User: The target is the plasmid stabilization system protein ParE, from Verrucomicrobiales.

Target sequence: MSSFELTYLADQDLEGIALYTLERWDEDQADKYLSAFDTHFEEIAEGYLHTRSFFKHRDDVRFSKCQKHVVFHLVREDEPPLILAVFHESMELMSRLKNRLEELD

Starting nanobody, numbered sequentially: QVKLEESGGGLVQAGGSLRLSCAASGSTSNIKSMGWFRQAPGKEREFVADIYLIDDGTYYADSVKGRFTIYRDNYKNTVYLQMNSLKPEDTAVYYCNAEVILYGKEYWGQGTQVTVSS

Predicted complex (target, then binder):
């Protein structure tokens, strides 16, 4: 069983990053960049990574930085953490996160 | 790279009202919350209210609940604090605060004085 889960849209985020990096970088650099996300998600799941709460007044929506991307995840009781989004730091993060939170059931 | 500019402070009688404004400029797209803190002479700065830009969620210190209202203009990077039923103990310098998402960085205004006379 996976120690973390990704939403469909978070998986699409990673697919987009993979396509962008493989198109523009050499394969070794792209592989290193992409594999760092798996390590990062494992560290979130193990509790080894310092993450920040998005809201001061609740602490289930959390974020952390992996290289040039910001990873958002949801802490869930009795379930693995759910990766909600992987956005490049230069994006308009608030509008993009808003859309992701609105699409959670 | 966020600049905050407060306005609206002044002298008011107890029971009166004031509205503070805070305009954000610069790199504002990744501000996650804006809010107000206050500091009376000889005291620690204390939280007053904040609003989250993602959902307009608002939060208040217990000492101001029911008297103060924080809100924003949807098309401006401006946050307002409506302060009603003011008391002498509300006398303080009020600071606007913005927290951006990356690295937990906070920006502060220069402060605006609110003085409530009895």
């Amino acid at each position: 069983m996976s120690s973390f889960e990704l939403t469909y849209l978070a998986d699409q985020d990673l697919e987009g990053i993979a396509l962008y990096t493989l198109e523009r970088w050499d394969e070794d650099q792209a592989d290193k960049y992409l594999s760092a996300f798996d390590t990062h998600f494992e560290e979130i799941a193990e509790g080894y990574l310092h993450t920040r709460s998005f809201f001061k007044h609740r602490d289930d929506v959390r974020f952390s930085k992996c290289q040039k991307h910001v990873v958002f995840h949801l802490v869930r009781e009795d379930e693995p953490p759910l990766i909600l989004a992987v956005f490049h730091e230069s994006m308009e993060l608030m509008s993009r996160l808003k859309n992701r939170l609105e699409e959670l059931d | 790279q966020v600049k905050l500019e407060e306005s609206g402070g002044g002298l008011v009688q107890a029971g009166g009202s004031l509205r503070l404004s805070c305009a954000a400029s610069g790199s504002t797209s990744n501000i996650k919350s804006m809010g107000w803190f206050r500091q009376a002479p000889g005291k620690e700065r204390e939280f007053v209210a904040d609003i989250y830009l993602i959902d307009d969620g608002t939060y208040y210190a217990d000492s101001v609940k029911g008297r103060f209202t924080i809100y924003r203009d949807n098309y401006k990077n401006t946050v307002y604090l409506q302060m009603n039923s003011l008391k002498p103990e509300d006398t303080a310098v009020y600071y606007c605060n913005a927290e951006v998402i990356l690295y937990g960085k906070e920006y502060w205004g220069q402060g605006t004085q609110v003085t409530v006379s009895s």

Every structure and outcome here is a computed prediction, untested by experiment.

What does aspartate in place of the nanobody's Tyr103, in CDR3, do?

Expert: Predicted affinity increases. Tyr103 lies against the target's Lys65 and hydrogen-bonds to it, while aspartate makes no lasting contact. The neighboring binder residue Leu102, however, now rests on the target's Glu89, so the benefit may come from how the loop settles. This candidate becomes the working design.

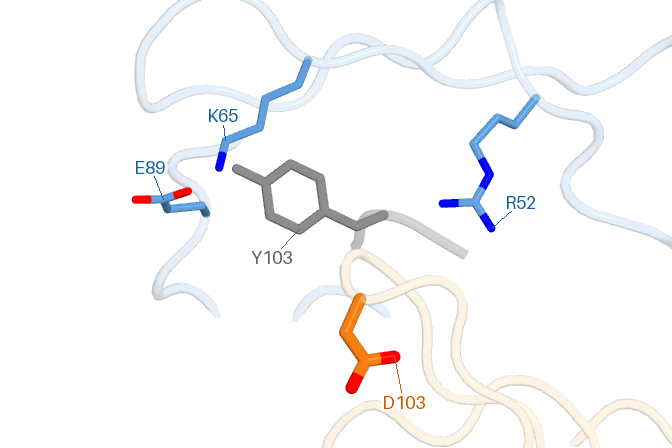
Aspartate (orange) in place of Tyr103 (gray), with the target's Arg52, Lys65 and Glu89 (blue). Here and below, any dashes link polar atoms that lie close in one sampled model; the text follows the consensus of the predictions, so the two can differ.

User: What about tryptophan in place of the binder's Tyr52, in CDR2?

Expert: It is a much poorer predicted binder. Tyr52 sits against Phe54 and Phe55 in a target loop and hydrogen-bonds to the backbone of the target's Lys56. With tryptophan, no reliable binding arrangement emerges; the larger ring may not fit. Tyrosine stays.

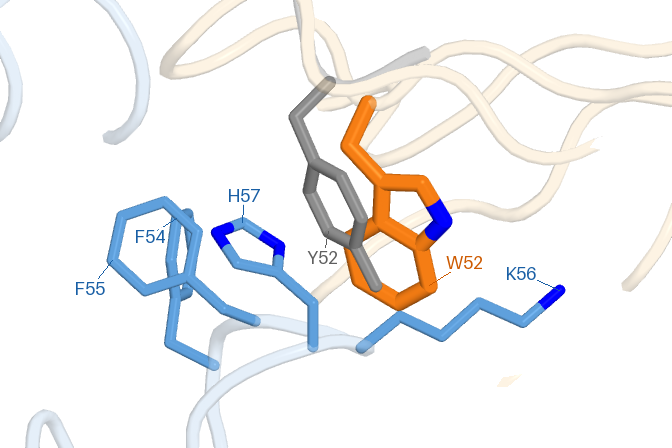
Tryptophan in place of Tyr52, with the target's Phe54, Phe55, Lys56 and His57.

User: And two CDR2 mutations together, arginine in place of Ile54 and phenylalanine in place of Tyr59?

Expert: The calculation strongly disfavors the pair. Ile54 nestles between the target's Phe54 and Phe55 and its helical Leu97 and Lys98, while Tyr59 leans on the target's His57. The candidate cannot be placed with confidence and is dropped. A charge in that greasy patch could be costly, but so could losing the tyrosine hydroxyl, and the effects cannot be separated.

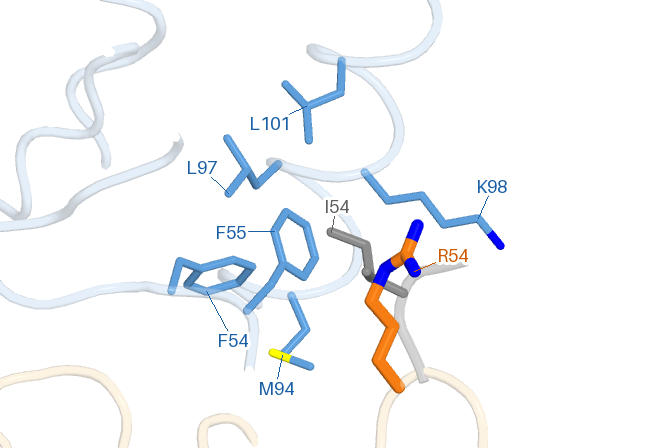
Arginine in place of Ile54, with the target's Phe54, Phe55, Met94, Leu97, Lys98 and Leu101.

User: How does leucine in place of Lys32, in CDR1, fare?

Expert: It is predicted to bind worse. Lysine touches the target's Phe54 and hydrogen-bonds to the backbone of Ser53 and Phe54. Leucine reaches the target's Phe54, Phe63 and Met94 but cannot make those bonds. The binder's Tyr52 also loses its backbone bond, and Ile101 leaves the target's Phe72. New contacts, including some from the binder's Ser29 and Asn30, apparently fail to compensate, so lysine is retained.

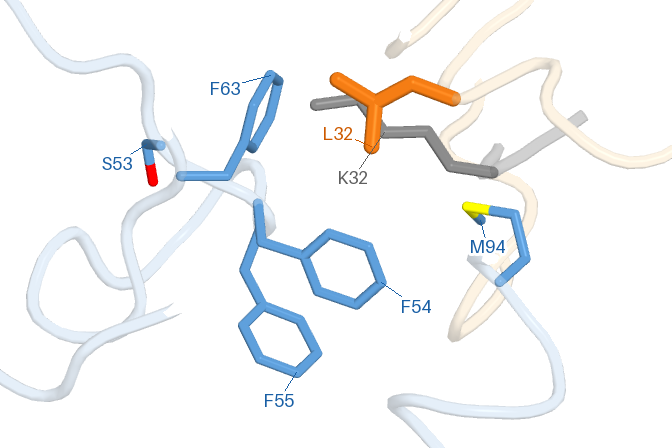
Leucine in place of Lys32, with the target's Ser53, Phe54, Phe55, Phe63 and Met94.

User: What happens with arginine in place of Gly104, in CDR3?

Expert: The mutation is computed to be favorable and joins the working design. Both residues only graze the target's Arg52, but the backbone of the binder's Asp103 now hydrogen-bonds to that arginine. Replacing flexible glycine may steady the loop in a shape that allows this bond.

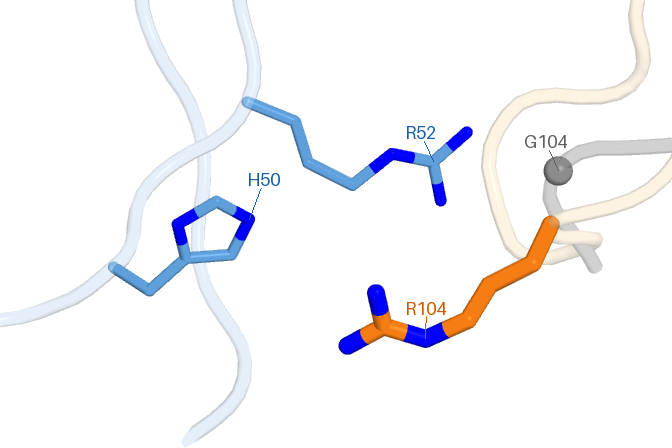
Arginine in place of Gly104, with the target's His50 and Arg52.

User: Suppose the binder has arginine in place of Tyr52?

Expert: Predicted affinity decreases sharply, so the working design stands. No dependable complex is modelled. Arginine removes the ring that rests on the target's Phe54 and Phe55, and it would bring positive charge near the target's Lys56; both could hurt.

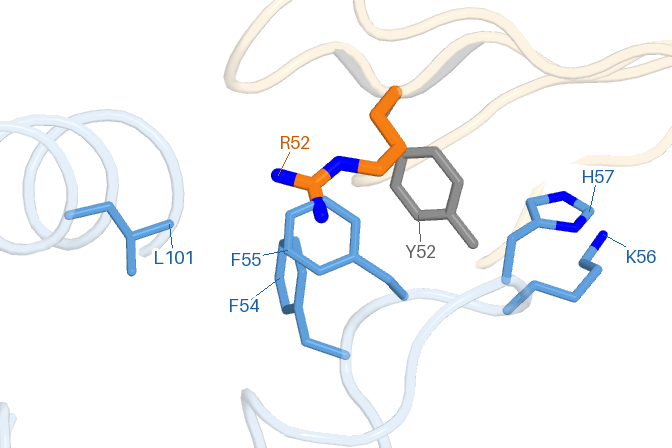
Arginine in place of Tyr52, overlaid on the earlier design's pose, with the target's Phe54, Phe55, Lys56, His57 and Leu101.

User: What about asparagine in place of Asp55, in CDR2?

Expert: This is computed to be highly unfavorable and is set aside. Asp55 only brushes the target's Phe55, yet with asparagine the nanobody's placement becomes uncertain. The contacts do not explain so large an effect.

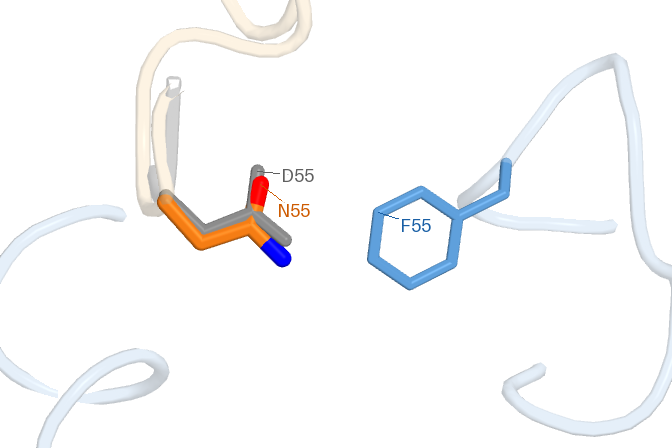
Asparagine in place of Asp55, overlaid on the earlier design's pose, with the target's Phe55.

User: And lysine in place of the binder's Ile54?

Expert: The candidate is predicted to bind far worse and is not kept. Isoleucine's contacts with the target's Phe54, Phe55, Leu97 and Lys98 give way to no credible arrangement. As with arginine, a long, positive side chain probably suits this mostly nonpolar spot poorly, especially beside Lys98.

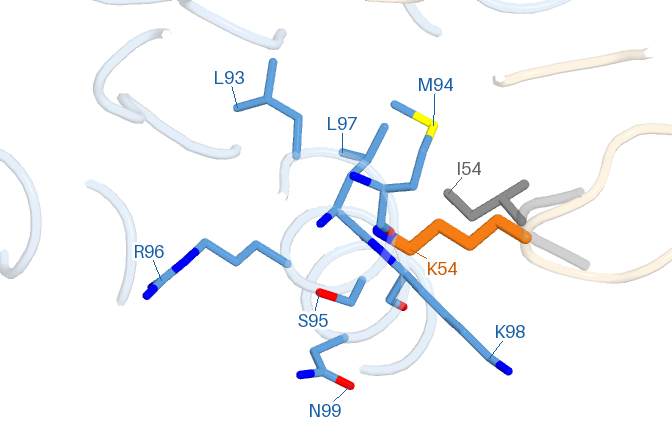
Lysine in place of Ile54, overlaid on the earlier design's pose, with the target's stretch from Leu93 to Asn99.

User: What if the binder combines arginine in place of Tyr52 with histidine in place of Asp103?

Expert: The result is a far poorer predicted binder, with no trustworthy complex, and neither mutation is adopted. Beforehand, Tyr52 rests on the target's two loop phenylalanines, and the Asp103 backbone bonds to the target's Arg52. The arginine mutation is already damaging alone, so histidine's own effect remains unknown.

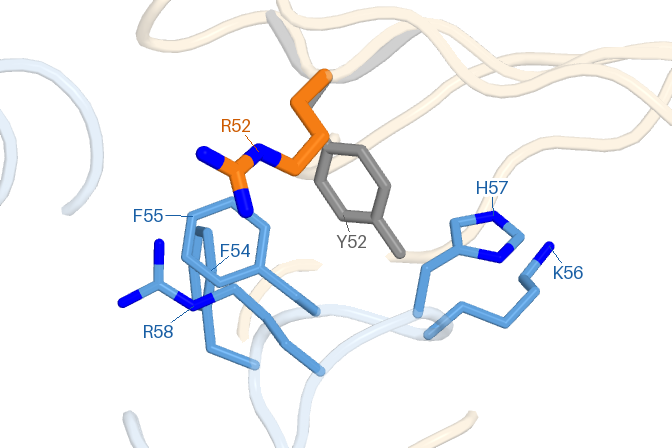
Arginine in place of Tyr52, overlaid on the earlier design's pose, with the target's Phe54, Phe55, Lys56, His57 and Arg58.

User: How about methionine in place of Leu53 and valine in place of Ile54, both in CDR2?

Expert: The calculation favors this pair, and both enter the working design. Leu53 has no persistent contact, whereas methionine lightly touches the target's Met94. Valine keeps isoleucine's contacts with the target's Phe54, Phe55, Leu97 and Lys98 and adds Leu101. The loop may sit more snugly against the helix, though neither mutation can be credited alone.

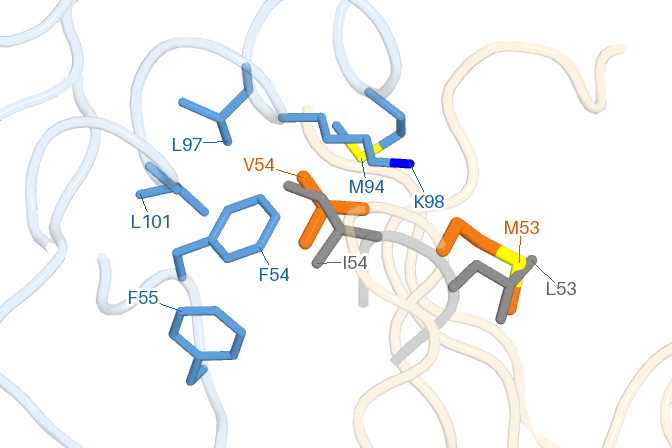
Methionine and valine in place of Leu53 and Ile54, with the target's Phe54, Phe55, Met94, Leu97, Lys98 and Leu101.

User: What about alanine in place of Ser29, in CDR1, together with asparagine in place of the binder's Asp55?

Expert: Predicted affinity decreases steeply, and the pair is rejected. Ser29 only skims the target's Glu92 and Met94, as Asp55 does Phe55, yet the candidate finds no convincing position. Asparagine is the likelier cause, given its earlier result.

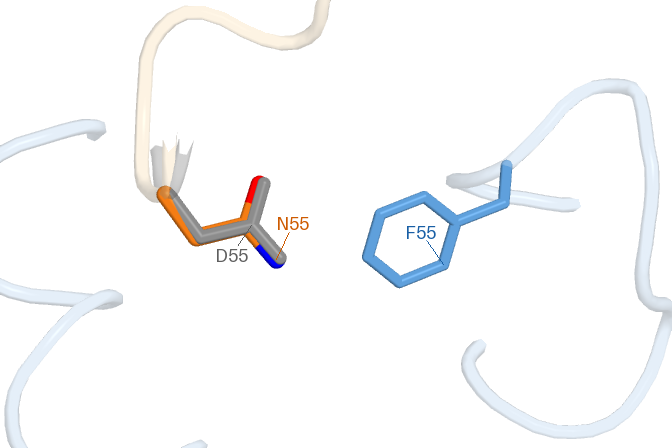
Asparagine in place of Asp55, overlaid on the earlier design's pose, with the target's Phe55.

User: And asparagine in place of Asp55 alone, in the current working design?

Expert: It is again strongly disfavored by the calculation, with no reliable placement, so aspartate stays. Its faint contact with the target's Phe55 explains little. The negative charge might support the CDR2 loop's shape or complement the target's nearby lysines, but that is conjecture.

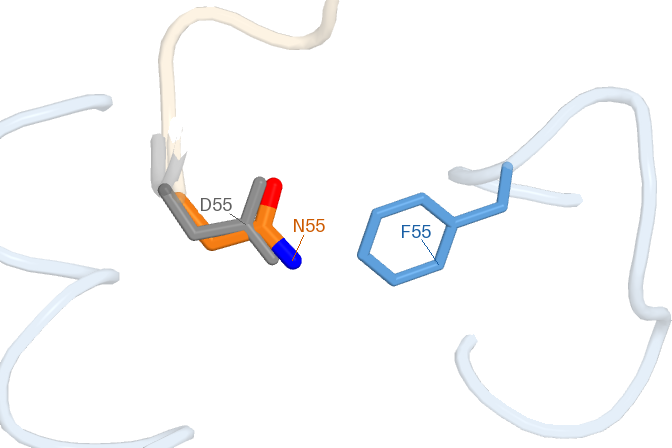
Asparagine alone in place of Asp55, overlaid on the earlier design's pose, with the target's Phe55.

User: What does alanine in place of the binder's Ser29 do alone?

Expert: Predicted affinity is essentially unchanged. Serine's marginal contacts with the target's Glu92 and Met94 disappear at little apparent cost, which supports blaming asparagine for the pair's result. The working design keeps serine.

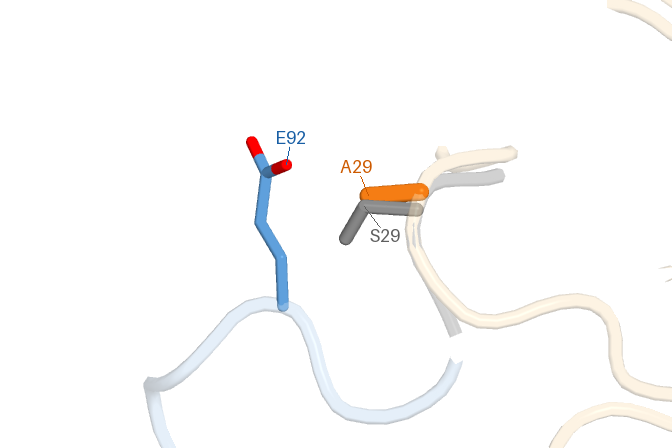
Alanine in place of Ser29, with the target's Glu92.

User: How does leucine in place of the binder's Tyr59 fare?

Expert: It is predicted to bind much worse and is discarded. Tyrosine lies against the target's His57, while the leucine candidate has no well-defined bound position. Since the pair containing phenylalanine also fares badly, the hydroxyl may matter as well as the flat ring.

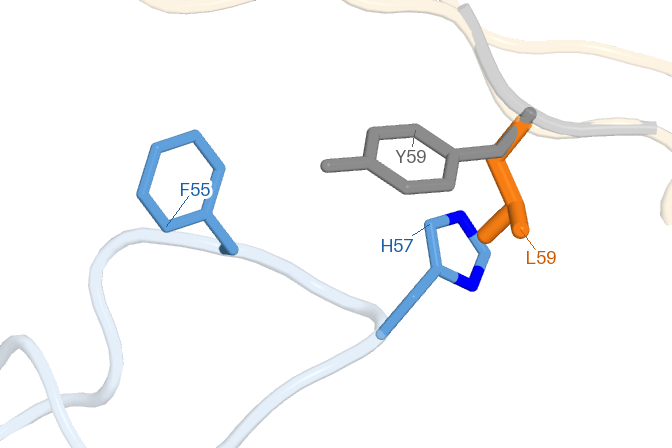
Leucine in place of Tyr59, overlaid on the earlier design's pose, with the target's Phe55 and His57.

User: And isoleucine in place of the binder's Met53?

Expert: The calculation rates the two about equally, so methionine remains. Isoleucine makes fuller contact with the target's Met94 without a clear gain, suggesting that this position tolerates different nonpolar shapes.

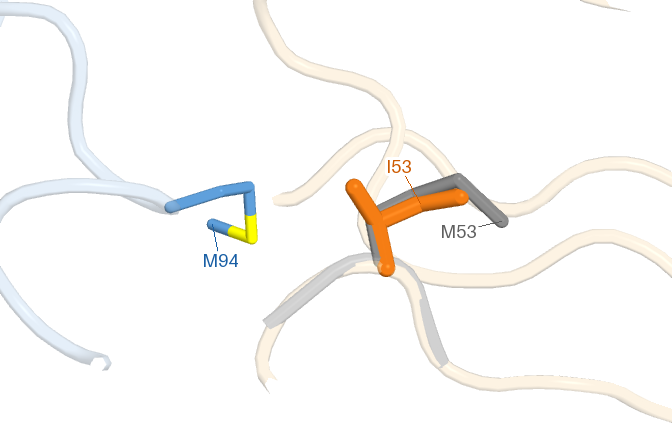
Isoleucine in place of Met53, with the target's Met94.

User: What about glutamate in place of the binder's Tyr52?

Expert: Predicted affinity decreases, so tyrosine is kept. Glutamate preserves the contact with the target's Phe55 and the bond to the Lys56 backbone, but loses Phe54. The binder's Phe47 and Asp50 lose contacts with the target's His57, and Val54 leaves Leu97. Added contacts with the target's Lys56 and Leu93 seem insufficient. With tryptophan and arginine also disfavored, the site appears to need tyrosine's particular size and polarity.

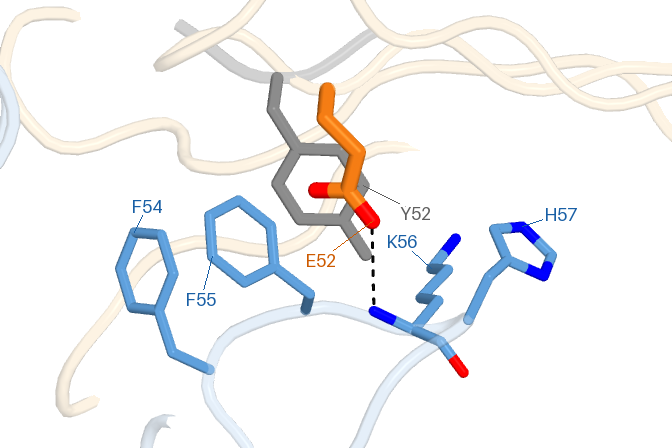
Glutamate in place of Tyr52, with the target's Phe54, Phe55, Lys56 and His57.

User: Which design is best overall, and what does this target want from a binder?

Expert: The best carries Met53, Val54, Asp103 and Arg104. It is a far better predicted binder than the starting nanobody, although its modelled interface is only moderately certain.

Final sequence: QVKLEESGGGLVQAGGSLRLSCAASGSTSNIKSMGWFRQAPGKEREFVADIYMVDDGTYYADSVKGRFTIYRDNYKNTVYLQMNSLKPEDTAVYYCNAEVILDRKEYWGQGTQVTVSS

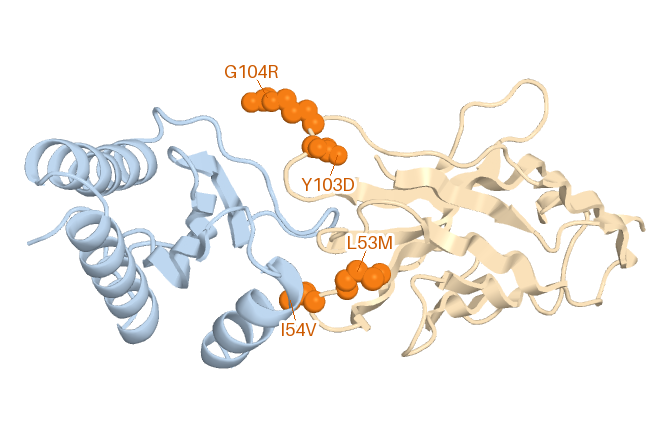
The final complex, with the target in pale blue, the binder in pale orange and the side chains that differ from the start as orange spheres.

The predictions favor nonpolar cover for the target's Phe54, Phe55 and the surface around them. The binder supplies Tyr52 against both rings, a compact, branched residue at position 54 reaching the target's Leu97, Lys98 and Leu101, and Ile101 against its Phe54, Phe63, Phe72 and Met94.

Polar contacts surround this core. The binder's Lys32 bonds to the target's loop backbone, and Asn30 to the backbone of Met91 and Leu93. Its Asp50 and Glu99 form salt bridges with the target's Lys56, while Phe47, Asp50 and Tyr59 meet the target's His57. In CDR3, the calculation favors Asp103 and Arg104, with the loop's backbone bonding to the target's Arg52.

On the binder, positions 29 and 53 appear to allow some variation. The predictions argue against replacing Tyr52 or Tyr59, putting a positive charge at position 54, trading Lys32's hydrogen bonds for nonpolar contact, or turning Asp55 into asparagine, however little it touches the target.